The surface this nanobody covers on its target, a bacterial cytoplasmic protein, is a patch of β-strands, neighbouring loops and the C-terminal tail. All structures and binding outcomes here are computed estimates, and none has been measured.

Target sequence: MTDDAVSTAPGSYSVVFENERVRVLEYRDTPGSKTDRHHHPDSVMIPLSAFQLRLAHGSKEADVSFEAGVVSWVPEESHAGENVGSTAGHAILVELKEPNPSGASTEAEPGAAIDV

Starting nanobody: EVQLVESGGGVVQPGRSLRLSCAASGFTFSDYTMHWVRQAPGKGLEWIGNINAVGLKIYNPSLKSLVTISRDDSTNTLYLQMNSLRAEDTAIYYCARPNNDYDMILFWEFDLAYWGKGTLVTVSS

Numbering is sequential along each chain, without an antibody scheme. Initially, CDR2 residues K57 and Y59 form backbone hydrogen bonds with target S65 and D63, and CDR3 residues 104–108 lie across the strands around target L55 and W73. Each mutant is made from and compared with the baseline, the best design so far.

## Mutant 1

D101E+I105L+W108L, all in CDR3, is predicted to leave stability about unchanged, so the baseline stays. Binder I105 packs against target S72 and V74 and pairs backbones with W73, whereas leucine only grazes them. Binder W108 spans target L55, A56, H57, K60 and H79, but its smaller replacement just reaches K60. Neither acid at binder position 101 makes lasting contact. The contacts do not explain why these losses cost so little.

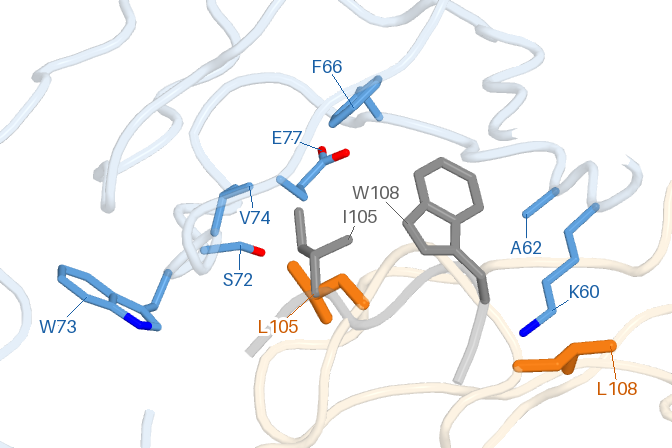
W108L and I105L near target K60, S72, W73 and V74, with old side chains gray, new ones orange and target residues blue. Throughout, dashed lines are the polar contacts of just the one model drawn; the description keeps to bonds found in a majority of the models.

## Mutant 2

The CDR3 mutation E109F is predicted to destabilize the complex greatly and is dropped. The glutamate only brushes target K60, P110 and G111, yet with phenylalanine the nanobody cannot be placed reliably. The position may be largely exposed to water, which would suit a polar group better than an aromatic ring.

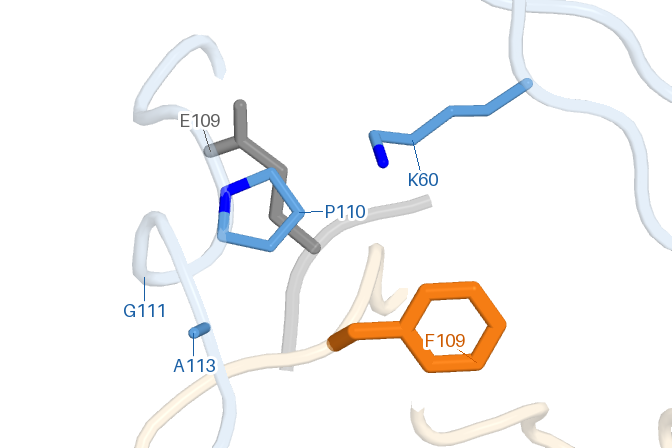
E109F beside target K60, P110 and G111.

## Mutant 3

Predicted stability hardly changes with F107A, which is not kept. Removing this CDR3 ring ends its packing against target L55, V64, V74 and E77. The nanobody shifts: binder M104 and I105 lose their interactions with target W73, while binder W108 gains target A62, perhaps in partial compensation.

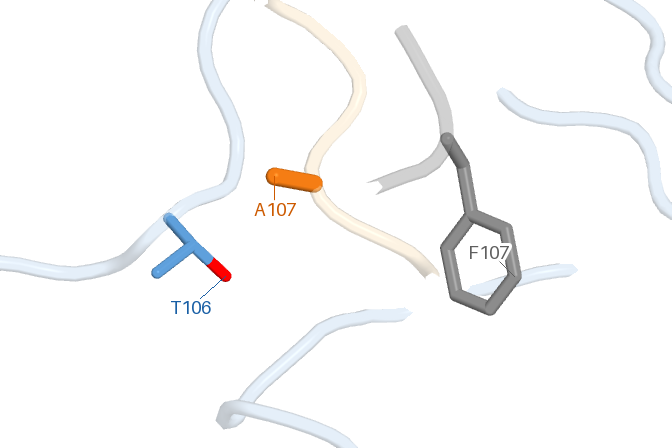
F107A with target T106, the old binder overlaid on the new pose.

## Mutant 4

N100W is predicted to be roughly neutral, and the baseline stands. The CDR3 asparagine lightly touches target A108, and tryptophan does no more with target E107, apparently finding nowhere to bury its ring.

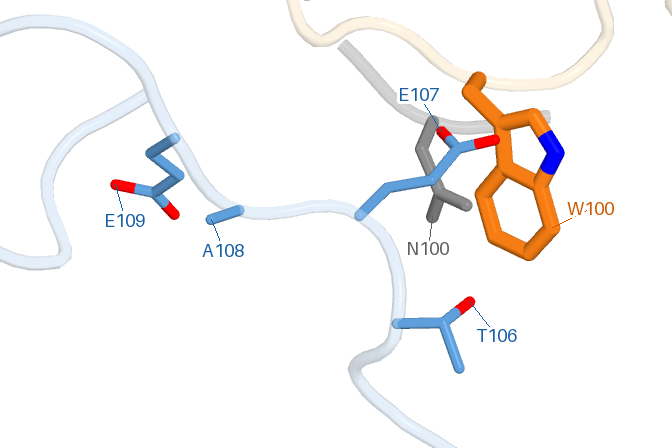
N100W near target T106, E107, A108 and E109.

## Mutant 5

E109Q is predicted neither to stabilize nor to destabilize the complex appreciably, and is not adopted. Glutamine gives up the faint contacts with target K60, P110 and G111, while binder W108 trades target A56 for E77. Set beside phenylalanine, this suggests that polarity matters more here than negative charge.

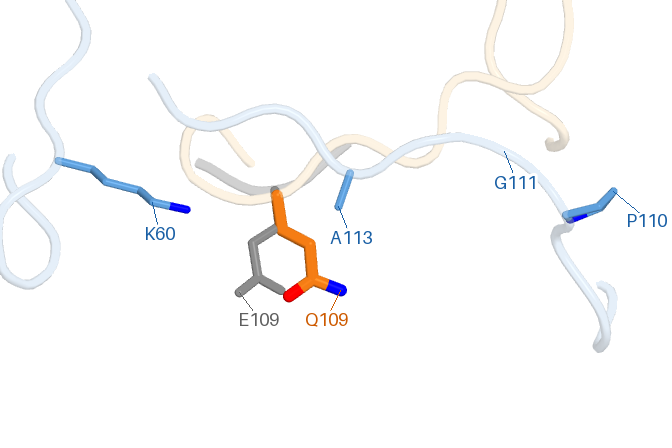
E109Q with target K60, P110, G111 and A113.

## Mutant 6

The CDR3 combination L106G+E109D+F110A is predicted to destabilize the complex and is discarded. Glycine loses the leucine's packing against target P75, and alanine the ring's light contact with target G111 and A112. Binder D109 forms a backbone hydrogen bond with target E109, but brings like charges together. As the nanobody moves, its I105 gains target M45 and F66, and its F107 leaves target V64 and E77. Repulsion, lost packing or a more flexible loop could each contribute.

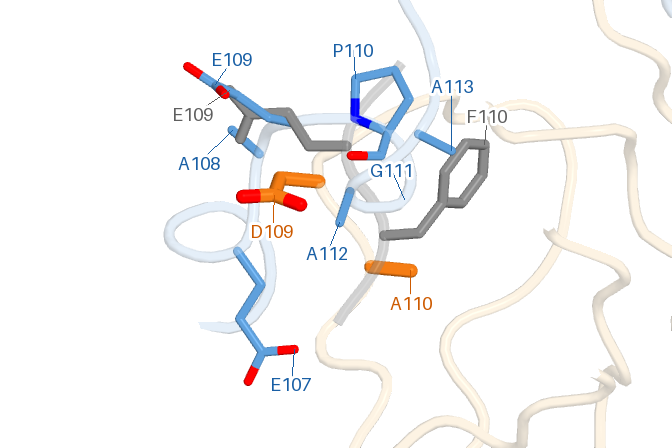
E109D and F110A along target residues E107 to A113.

## Mutant 7

With E109L, the complex is predicted to be strongly destabilized, so glutamate stays. Its glancing contacts with target K60, P110 and G111 give way to an uncertain binding arrangement. Because leucine is close to glutamine in size, hydrophobicity seems a likelier cause than bulk.

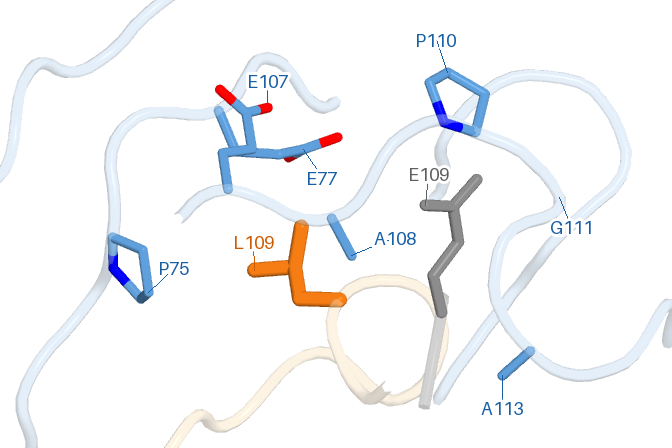
E109L among target P75, E77, A108 and P110.

## Mutant 8

M104P is predicted to stabilize the complex and becomes the baseline. The CDR3 methionine rests against target W73 and P75, whereas proline keeps only P75. Elsewhere, framework W115 gains target V116. Proline restricts backbone rotation and may hold the loop in a suitable shape, though the local contacts alone do not explain the gain.

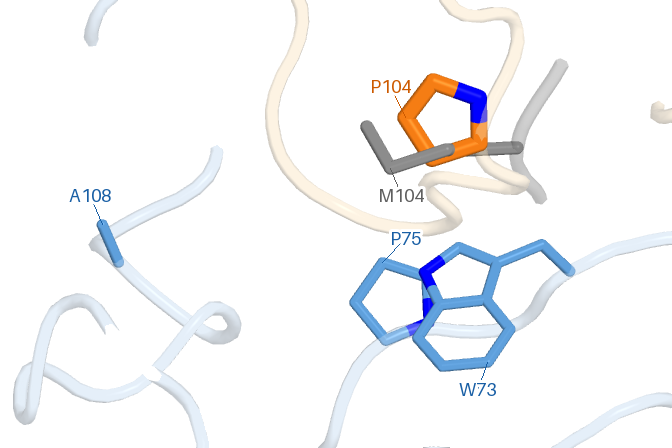
M104P beside target W73, P75 and A108.

## Mutant 9

On the M104P baseline, K57N+F107V+D111W is predicted to destabilize the complex severely and is rejected. Beforehand, binder K57 pairs backbones with target S65, binder F107 covers target L55, V64, V74 and E77, and binder D111 has no persistent partner. No dependable arrangement emerges afterwards. Since alanine is tolerated at 107 in the starting design, losing that ring alone seems an insufficient explanation.

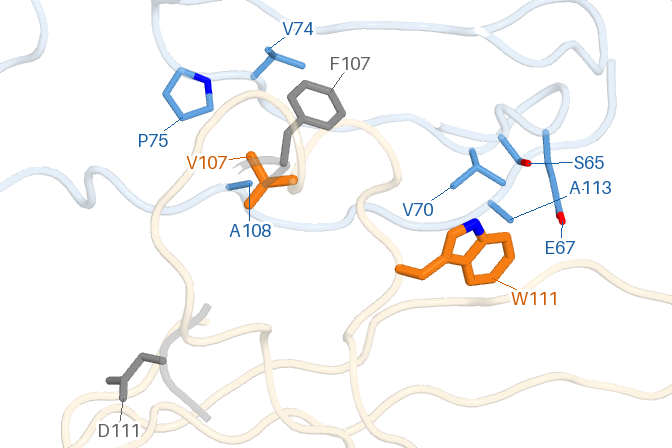
F107V and D111W with target S65, V70, V74 and P75.

## Mutant 10

A large destabilization is predicted for Y59F+E109K+F110N, which is set aside. Binder F59 retains the hydrogen bond to target D63, which needs only backbone atoms. Binder positions 109 and 110 lose their light contacts with the target's tail. The nanobody repositions, its F107 moving from target V64 and E77 to E61 and A62. Charge reversal may contribute, but is not tested alone.

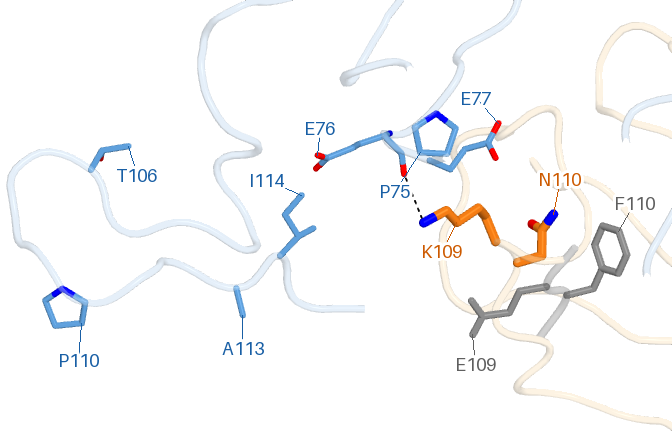
E109K and F110N with target E77, P110, A113 and I114.

## Mutant 11

V54F, in CDR2, leaves predicted stability much as it was and is not carried forward. Valine packs against target V70, while the larger ring only skims V70 and V71. Binder W108 gains hydrogen bonds to target K60 and E77, while framework P61 and W115 lose target R54 and V116, respectively. These changes may cancel.

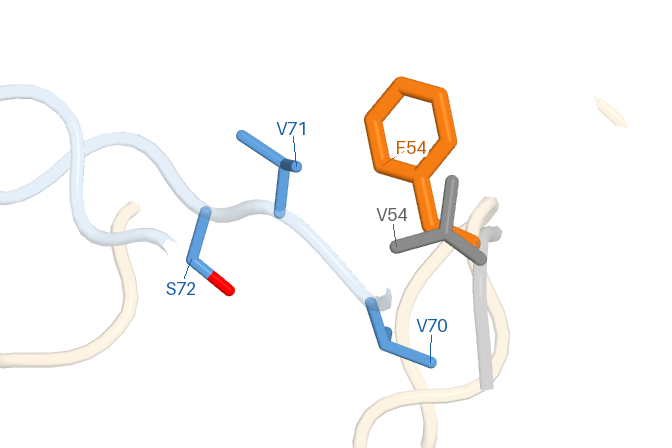
V54F next to target V70, V71 and S72.

## Mutant 12

E109M is predicted to destabilize the complex sharply, and the baseline holds. The binder's glutamate lightly touches target E109, P110 and A113; with methionine, the nanobody's placement is unresolved. Even a flexible nonpolar side chain fares like phenylalanine and leucine, supporting a preference for polarity.

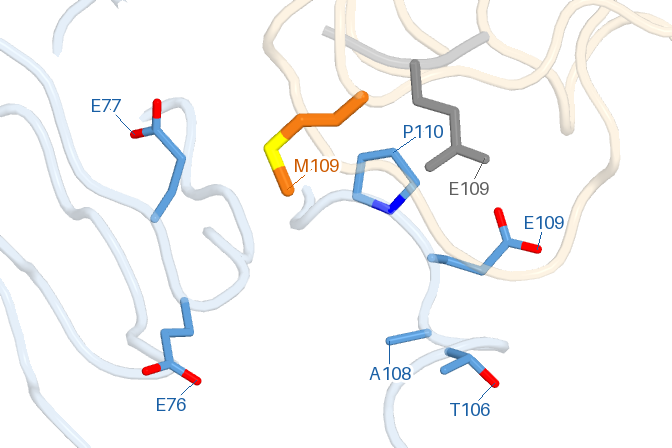
E109M near target A108, E109 and P110.

## Mutant 13

L106D+F107W+W108P is predicted to destabilize the complex greatly and is dropped. Aspartate loses the leucine's slight contact with target P75. Binder W107 takes over target L55, A56 and H57 from position 108, where proline merely grazes target K60. The nanobody shifts, and its I105 loses both packing and backbone pairing along target S72–V74. The mutations may together distort CDR3.

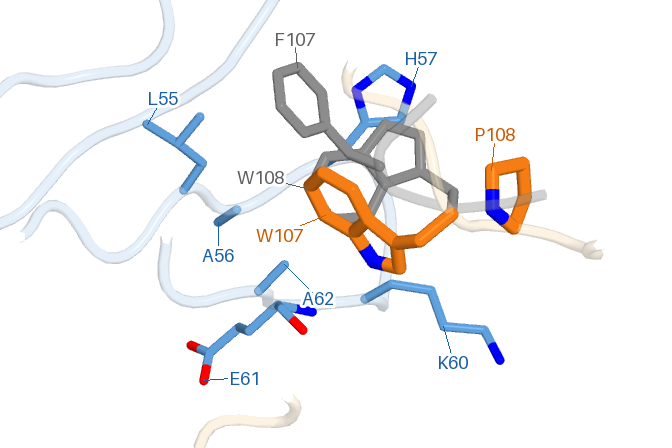
F107W and W108P near target L55, A56, H57 and K60, the old binder overlaid on the new pose.

## Mutant 14

Little change in stability is predicted for V54D+W108E+E109D, so M104P remains the baseline. Binder D54 loosens the contact with target V70, and binder E108 gives up the tryptophan's broad packing. In the altered pose, binder P104 loses target P75, and binder I105 its hold on target S72 and W73. However, binder D109 forms a salt bridge with target K60, and binder F107 reaches target A56 and H57, plausibly offsetting the losses.

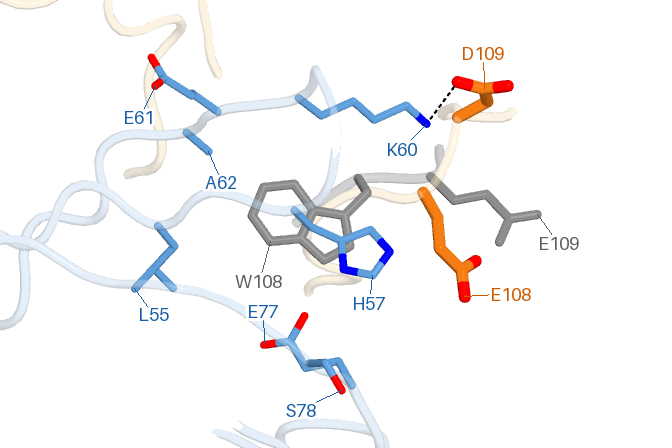
W108E and E109D with target L55, H57, K60 and E77.

## Mutant 15

N52E+I58W+I105A is predicted to stabilize the complex and joins M104P in the baseline. In CDR2, E52 brushes target S72 as asparagine does, while W58 keeps the isoleucine's contact with target V64 and extends to L55. Alanine at binder 105 relinquishes target S72–V74.

The nanobody settles differently: its W108 hydrogen-bonds to target E77 and the S78 backbone, and framework W47 gains target A62. Binder V54, K57 and F107 lose their respective interactions with target V70, S65 and L55. The larger ring at 58 may cover the hydrophobic strand surface better, but no single mutation can be credited.

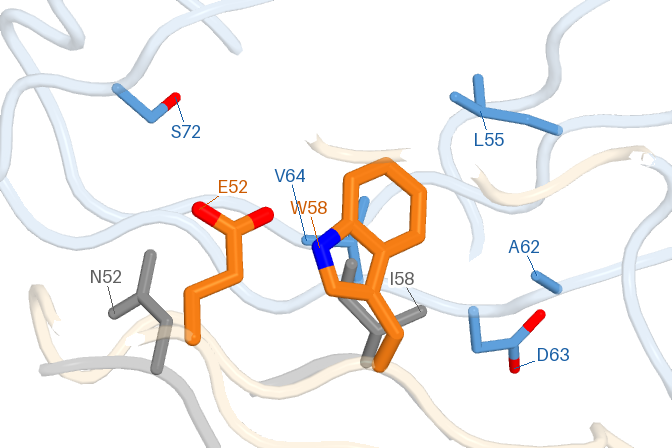
I58W and N52E near target L55, V64 and S72.

## What the predictions favor

The best design overall, N52E+I58W+M104P+I105A, is predicted to form a far more stable complex than the starting nanobody, and its interface is modelled with confidence.

Final sequence: EVQLVESGGGVVQPGRSLRLSCAASGFTFSDYTMHWVRQAPGKGLEWIGNIEAVGLKWYNPSLKSLVTISRDDSTNTLYLQMNSLRAEDTAIYYCARPNNDYDPALFWEFDLAYWGKGTLVTVSS

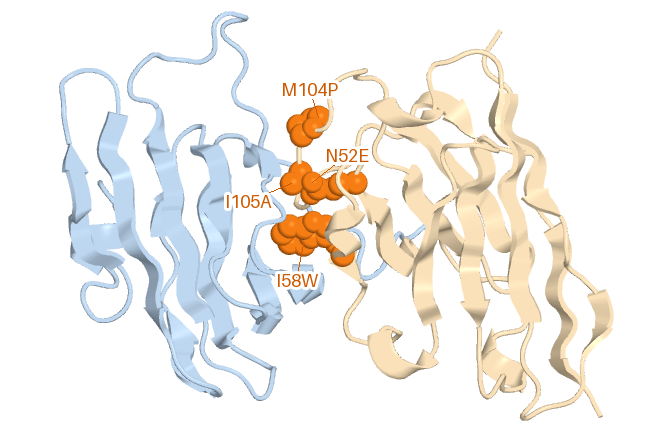
The final complex, with the target pale blue, the binder pale orange and mutated side chains as orange spheres.

The predictions favor a binder that pairs with the strand around target D63 and covers the nonpolar surface beside it. Binder Y59 supplies the backbone pairing, framework P61 packs alongside, and framework K64 offers D63 a positive charge. Hydrophobic L56 and W58 in CDR2 cover target L55, V64 and F66, while framework V37, L45 and W47 gather around target I114.

In CDR3, the favored design sets P104 and L106 against target P75. Its W108 combines packing on target L55–H57 with hydrogen bonds to target E77 and S78, although some earlier combinations tolerate its replacement. Large side chains at binder 105 and 107 appear dispensable, but every combination replacing binder L106 or F107 is predicted to destabilize the complex. Binder position 109 is best kept polar, as glutamate or glutamine, and a hydrophobic side chain there is the clearest thing to avoid.